Side-chain edits in a minibinder against a Sphingomonas SH3 domain-containing protein

The target is an SH3 domain-containing protein from Sphingomonas.

Target sequence, possibly a single domain: MPIDLRVDAVRGDLADVDLADRVFAPHYAKACAFNVIATTELRAAPSAEAETMVSLNPGEQFDLLDISGGWGWGRSAGAVGYVVSNAIEPL

Starting binder sequence: NPLTEEEREFYLAYEQYKQDKFNDLYEYFLAKTGDEDEAERQARIIHDERLGEAGYIQFEAYFRR

In silico complex, binder last:
Amino acid sequence: MPIDLRVDAVRGDLADVDLADRVFAPHYAKACAFNVIATTELRAAPSAEAETMVSLNPGEQFDLLDISGGWGWGRSAGAVGYVVSNAIEPL
Amino acid sequence: NPLTEEEREFYLAYEQYKQDKFNDLYEYFLAKTGDEDEAERQARIIHDERLGEAGYIQFEAYFRR
Repeated sequence: MPIDLRVDAVRGDLADVDLADRVFAPHYAKACAFNVIATTELRAAPSAEAETMVSLNPGEQFDLLDISGGWGWGRSAGAVGYVVSNAIEPL
Repeated sequence: NPLTEEEREFYLAYEQYKQDKFNDLYEYFLAKTGDEDEAERQARIIHDERLGEAGYIQFEAYFRR
């Protein structure tokens, strides 16, 4: 199956451990369940100016794979991207 | 079985990576809670969930057994 970076959690330094049989990555992580707690945007890059992929509302789940520098990276609403970390918290 | 030089370097780099990612989680939880002890406690829980078992999978991907 070809990799689609919009929905498969892989980037240059990290991949979802569930993809380890399909992709090579420098590091792997297991997704952790978080909850969206404020209306926010899932973005293509860790920047407030980055393209919005989809809007997220409170109560949606965010499957976190990395958190750093004020940004969470993971999967929500059928897409993989970045969300401001203050808009999420663990389930 | 003795570790090769490459395997030892992998484990050392992986341990440093885990420490760096723990520090990132700690800072996130410190900003959320304002409490160092609670931030450490919550960071440890998520850290272990994220990376507790991923190292064996990463080792297999690099070296195949």

All structures and outcomes here are computed predictions, and none has been measured.

The first round makes p.Leu25Gln in the binder's first helix, and predicted binding is about the same as at the start. Leucine rests against target Ile67, which the polar glutamine only grazes, so this contact appears to matter little. The starting sequence remains the best design so far.

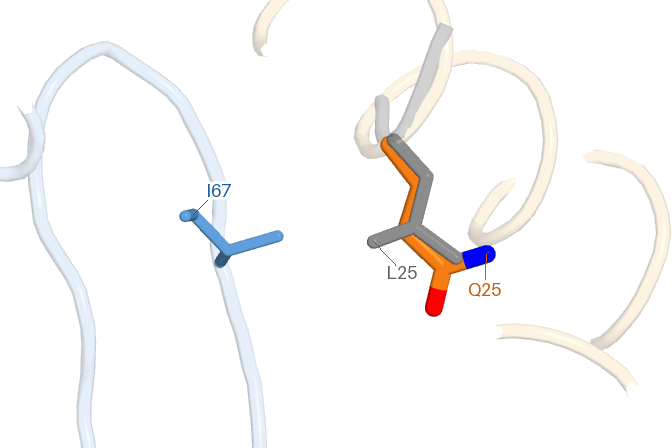
The p.Leu25Gln edit beside target Ile67, with the old side chain gray, the new one orange and the target blue. Each close-up shows one of several predicted models, with close polar atoms joined by dashes; the text follows the consensus of the predictions, so the two can differ.

The p.Lys32Arg edit, in the same helix, is predicted to be inconsequential and is set aside. Lysine hydrogen-bonds to the target backbone at Asn86 and Ile88, whereas arginine lies against target Glu89 and forms a salt bridge with it. One polar attachment may simply compensate for the other.

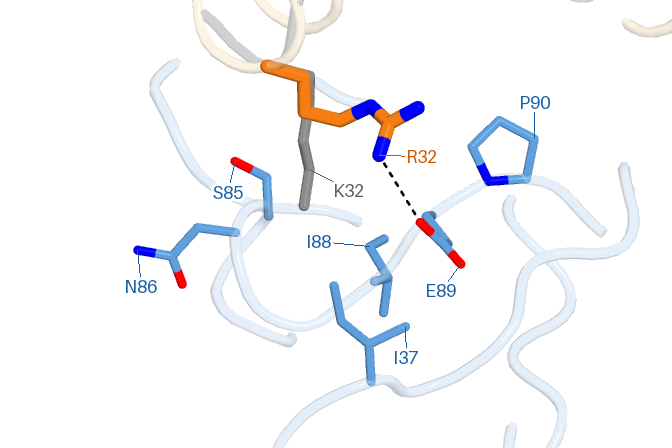
The p.Lys32Arg edit with target Asn86, Ile88 and Glu89.

For p.Glu49Phe, in the binder's second helix, computed affinity holds steady. The ring preserves glutamate's contact with target Cys32 and also reaches target Lys30. Covering more of the target brings no evident advantage here, and glutamate stays.

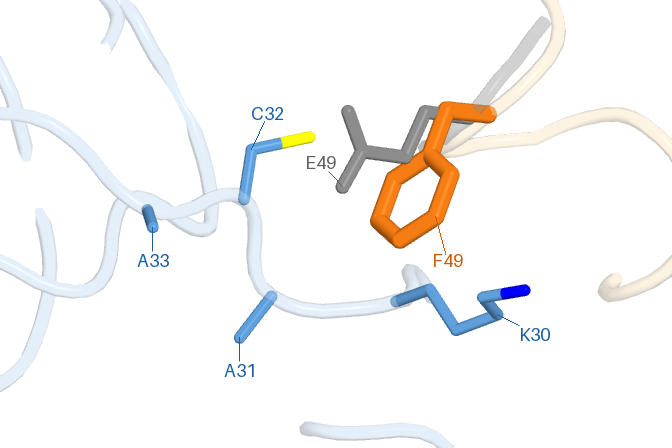
The p.Glu49Phe edit along target residues Lys30 to Ala33.

In the model, p.Arg50Met leaves the binder holding the target more tightly, and the edit is carried forward. This second-helix position keeps its backbone hydrogen bond to target Lys30 and its packing against target Cys32 and Leu65. It gives up contact with target Ala29, a hydrogen bond to the Leu65 backbone and a salt bridge with target Asp66, but gains target Leu64. Binder Ala54 also settles against target Val17 and Ala29. A flexible, uncharged chain probably suits this nonpolar patch better than arginine, whose charge is costly to remove from water.

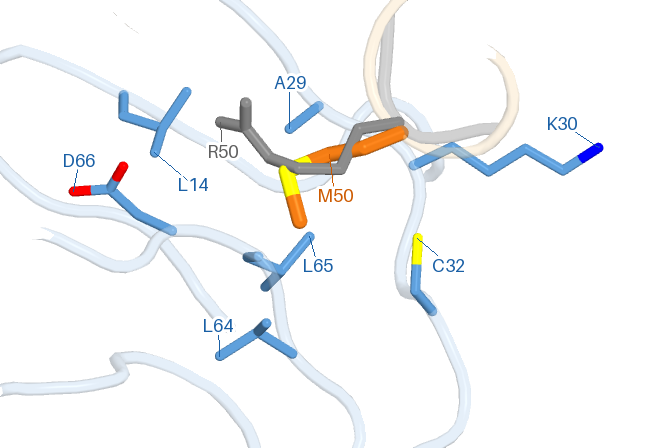
The p.Arg50Met edit among target Lys30, Cys32, Leu64, Leu65 and Asp66.

Added to the Met50 design, p.Ile46Val makes for an essentially unchanged binder in the prediction and is not retained. The shorter side chain, on the second helix, still meets target Phe34 but trades target Pro90 for Cys32. The site seems to tolerate a small loss of bulk.

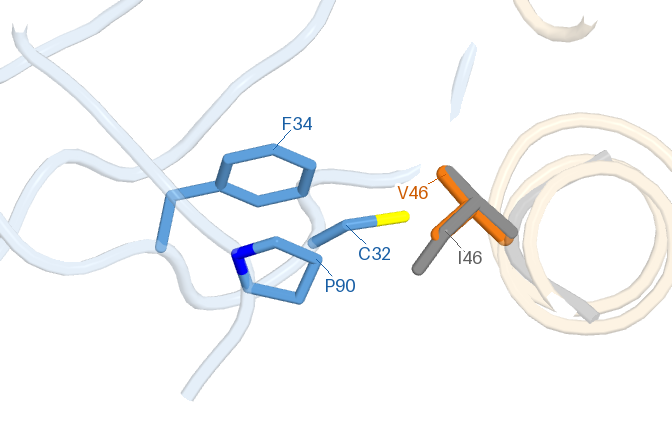
The p.Ile46Val edit with target Cys32, Phe34 and Pro90.

Should p.Asp24Asn be made in the first helix, recognition is expected to deteriorate, so aspartate stays. Asparagine keeps the contact with target Ser68, removes a negative charge near target Asp66 and hydrogen-bonds to the backbone of target Ile67. These seemingly helpful changes do not explain the result. The cost may lie elsewhere, as binder Ile46 leaves target Pro90 and binder Ala54 leaves target Val17 and Ala29.

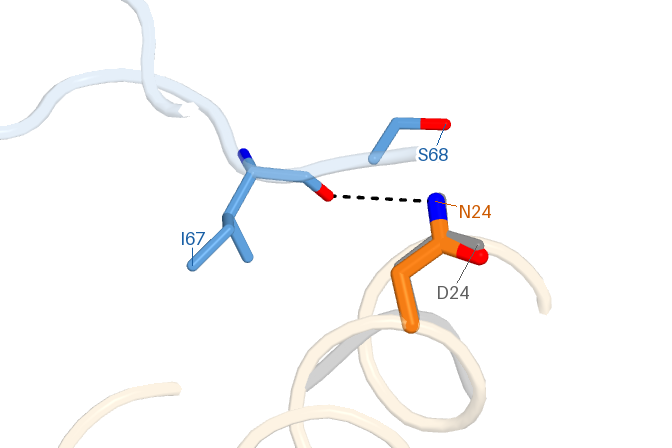
The p.Asp24Asn edit beside target Ile67 and Ser68.

The next round, p.Ile46Trp, is predicted to bind worse than the best design so far. Tryptophan touches target Phe34 and Pro90, as isoleucine does, and adds target Cys32. Since no contact is lost and valine is tolerated, the large, rigid ring may be an awkward fit.

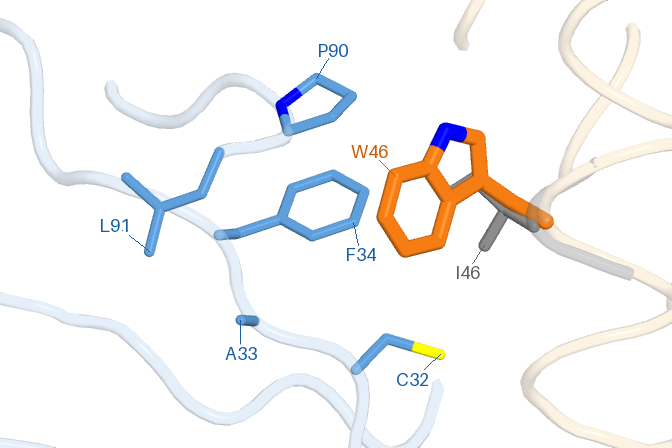
The p.Ile46Trp edit with target Cys32, Phe34 and Pro90.

The computed verdict on p.Tyr17Ser, in the first helix, is strongly detrimental. Tyrosine lies against target Leu14 and His27, while serine loses the former and hardly reaches the latter. Several packing contacts elsewhere also disappear, suggesting that the ring helps seat the binder as a whole.

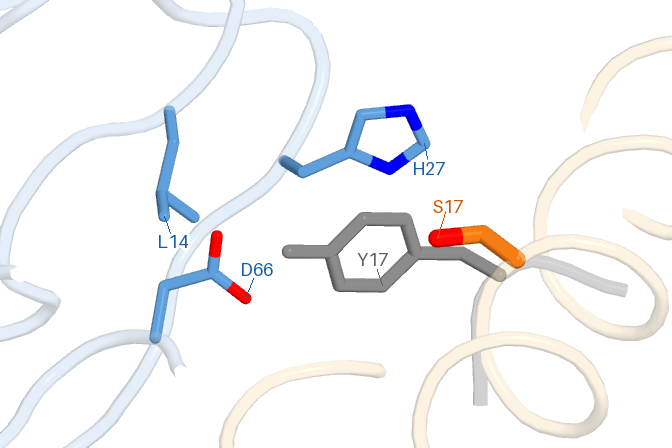
The p.Tyr17Ser edit with target Leu14, His27 and Asp66.

For the p.Lys21His variant, predicted affinity declines. Lysine extends from the first helix to form a salt bridge with target Asp66, but histidine finds no lasting partner. Being shorter and mostly uncharged at neutral pH, it is probably a poor substitute opposite a carboxylate.

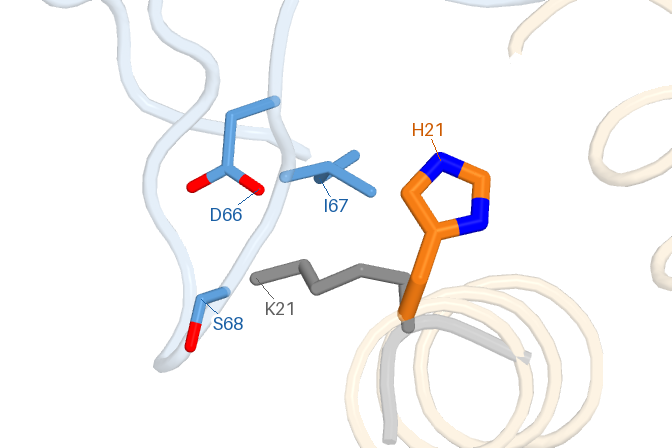
The p.Lys21His edit near target Asp66, Ile67 and Ser68.

As modelled, p.Tyr17Gln leaves the binder gripping the target less tightly. Glutamine is long enough to pack against target His27, yet it misses target Leu14. Its polar amide apparently cannot replace the broad face of the ring.

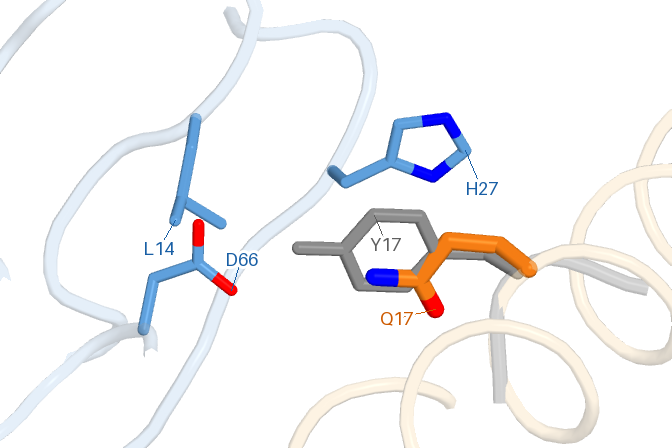
The p.Tyr17Gln edit with target Leu14, His27 and Asp66.

Against this target, p.Tyr17Arg makes for a worse predicted binder. Arginine keeps target His27 and gains a salt bridge with target Asp13, but it loses target Leu14 and brings positive charge close to target Arg11. The new ion pair seems insufficient to offset these costs, and tyrosine stays.

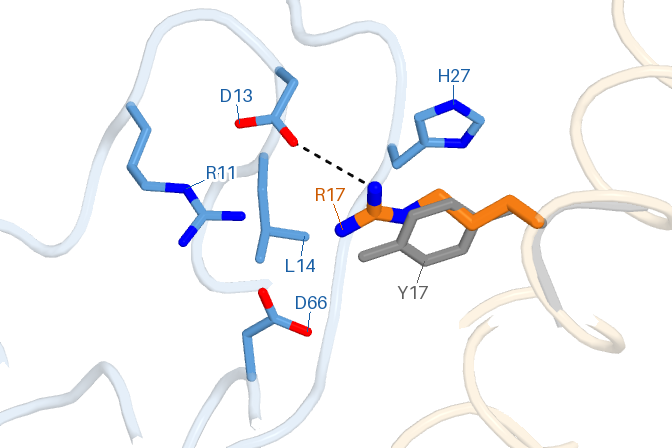
The p.Tyr17Arg edit among target Arg11, Asp13, Leu14 and His27.

With p.Gln58Ala in the second helix, recognition is expected to improve, and Ala58 joins Met50 in the best design so far. Glutamine at this stage only packs against target Tyr28, and alanine does the same. Binder Ala61 now reaches target Ala20, and binder Glu53 forms a salt bridge with target Lys30. The small, helix-favoring residue plausibly lets this helix lie closer to the target.

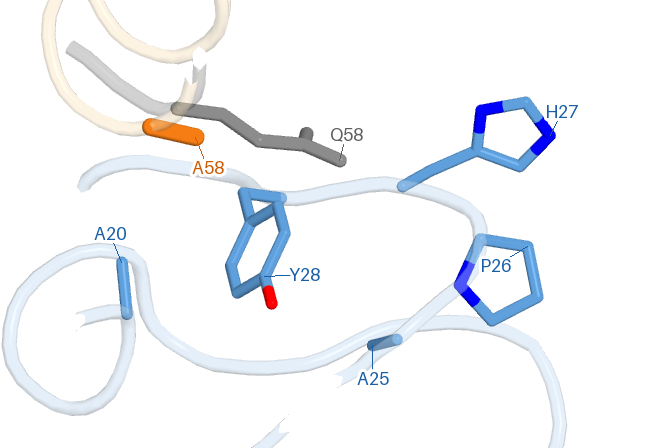
The p.Gln58Ala edit with target Ala20, Pro26, His27 and Tyr28.

Made on this new background, p.Tyr17Asn is predicted to worsen binding. Asparagine retains target His27 but not Leu14, and binder Lys21 and Asp24 each end up near a like charge on the target. Once more, a smaller polar group seems unable to fill the ring's place.

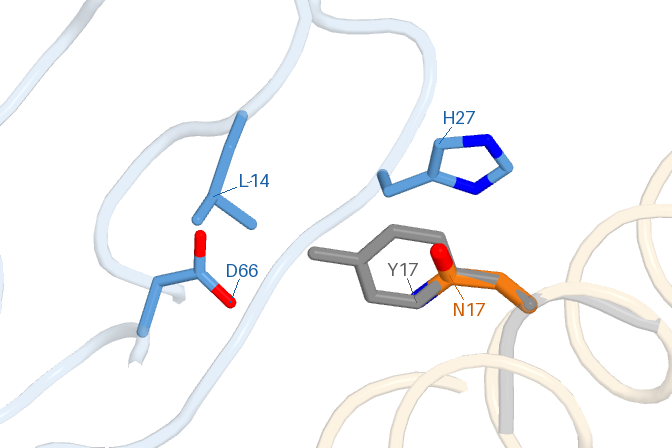
The p.Tyr17Asn edit with target Leu14, His27 and Asp66.

The p.Ala58Val edit is computed to be detrimental. Valine still touches target Tyr28, but binder Ala61 parts from target Ala20. This fits the idea that extra bulk holds the helix away, although valine's lower helix propensity could also contribute.

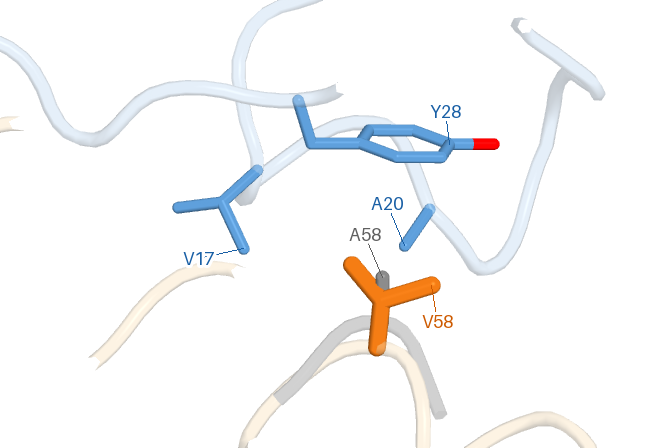
The p.Ala58Val edit with target Val17, Ala20 and Tyr28.

For the p.Tyr17Trp variant, modelled affinity falls. Tryptophan meets both target Leu14 and His27, just as tyrosine does, so the local contacts do not account for the decline. Farther away, the salt bridge between binder Glu53 and target Lys30 is lost. The site may depend on tyrosine's particular size and shape.

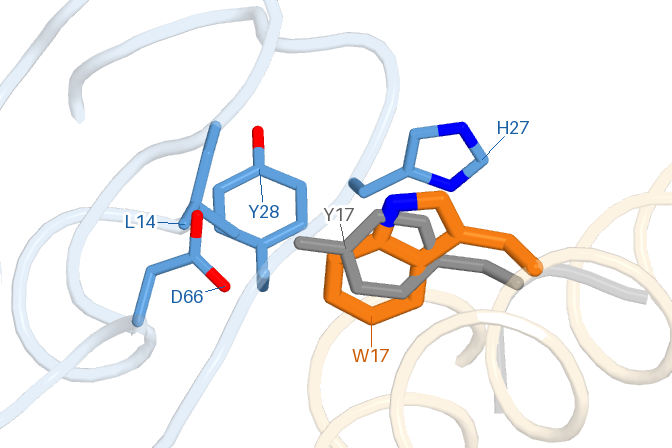
The p.Tyr17Trp edit with target Leu14, His27 and Tyr28.

By prediction, p.Ile46Leu leaves the binder attached about as tightly, and isoleucine is kept. Like valine, leucine holds target Phe34 while exchanging target Pro90 for Cys32. Moderately sized aliphatic chains appear broadly interchangeable here.

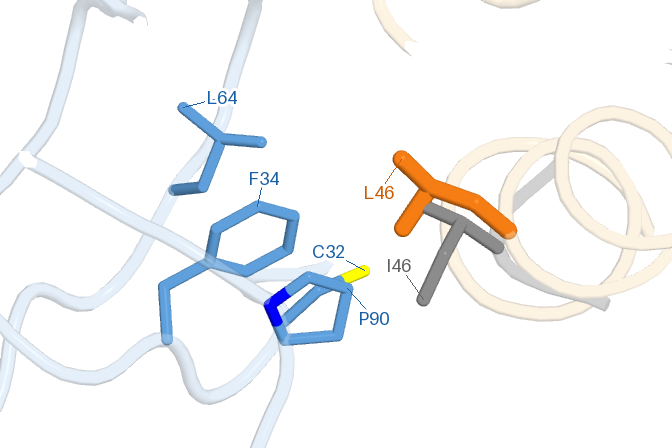
The p.Ile46Leu edit among target Cys32, Phe34, Leu64 and Pro90.

In the second helix, p.Leu51Ala makes for a poorer binder in the model and is discarded. Leucine reaches target Ala29, whereas alanine makes no consistent contact, and the salt bridge from binder Glu53 to target Lys30 disappears too. A methyl group is probably too short to span the gap.

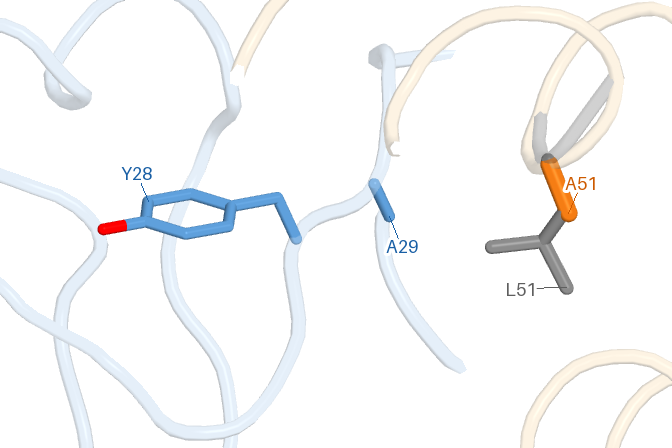
The p.Leu51Ala edit beside target Tyr28 and Ala29.

Should p.Lys21His be made with Ala58 now in place, recognition is predicted to deteriorate sharply. Histidine again forfeits the salt bridge to target Asp66 without a stable replacement. This time binder Glu53 also loses its bridge to target Lys30, and binder Lys32 its packing against target Glu89, which may explain the larger penalty.

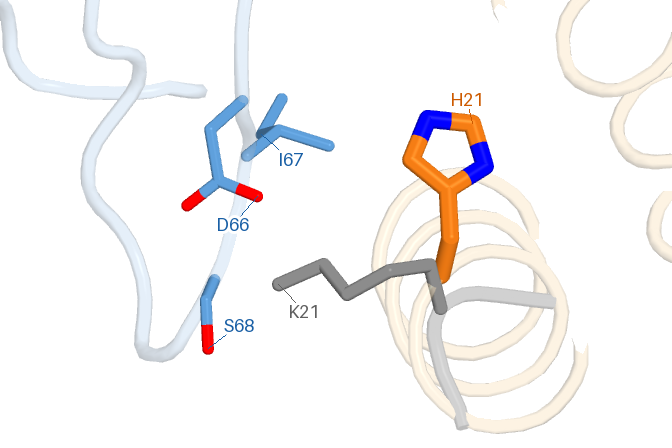
The p.Lys21His edit near target Asp66, Ile67 and Ser68.

The best design overall is p.Arg50Met + p.Gln58Ala. It is predicted to bind far better than the starting design, and its interface is modelled with confidence.

Final binder sequence: NPLTEEEREFYLAYEQYKQDKFNDLYEYFLAKTGDEDEAERQARIIHDEMLGEAGYIAFEAYFRR

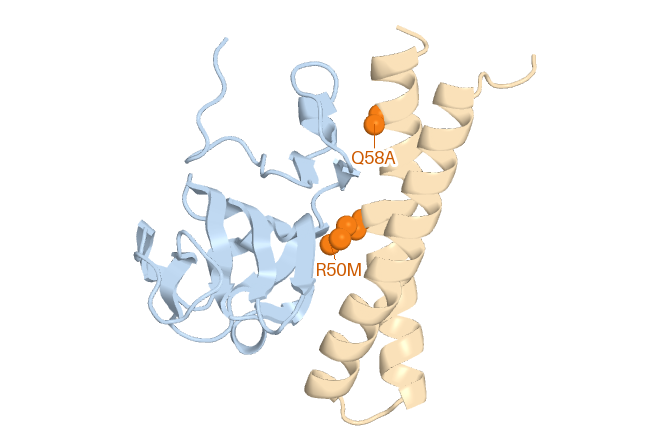
The whole final complex, with the target pale blue, the binder pale orange and the side chains of Met50 and Ala58 as orange spheres.

The predictions favor a binder whose side chains closely match the space this target offers. On the second helix, that means methionine at position 50 against target Cys32, Leu64 and Leu65, a small alanine at 58 against target Tyr28, the reach of leucine at 51 toward target Ala29, and a medium aliphatic chain at 46 against target Phe34. On the first helix, they favor tyrosine at 17 across target Leu14 and His27, lysine at 21 paired with target Asp66, and aspartate at 24 beside target Ser68. The binder's own Tyr28 contacts target Phe34, Ile67, Ser85 and Ile88, though no edit tests its importance. Binder positions 25, 32 and 49 each tolerate the one alternative tried.

In the binder, the predictions disfavor tryptophan at 46, the larger residues tried at 58, alanine at 51, histidine at 21, asparagine at 24, a return to arginine at 50 and every tested replacement for Tyr17. An extra hydrogen bond or salt bridge does not by itself improve predicted binding, and it has to be weighed against the packing lost across the rest of the interface.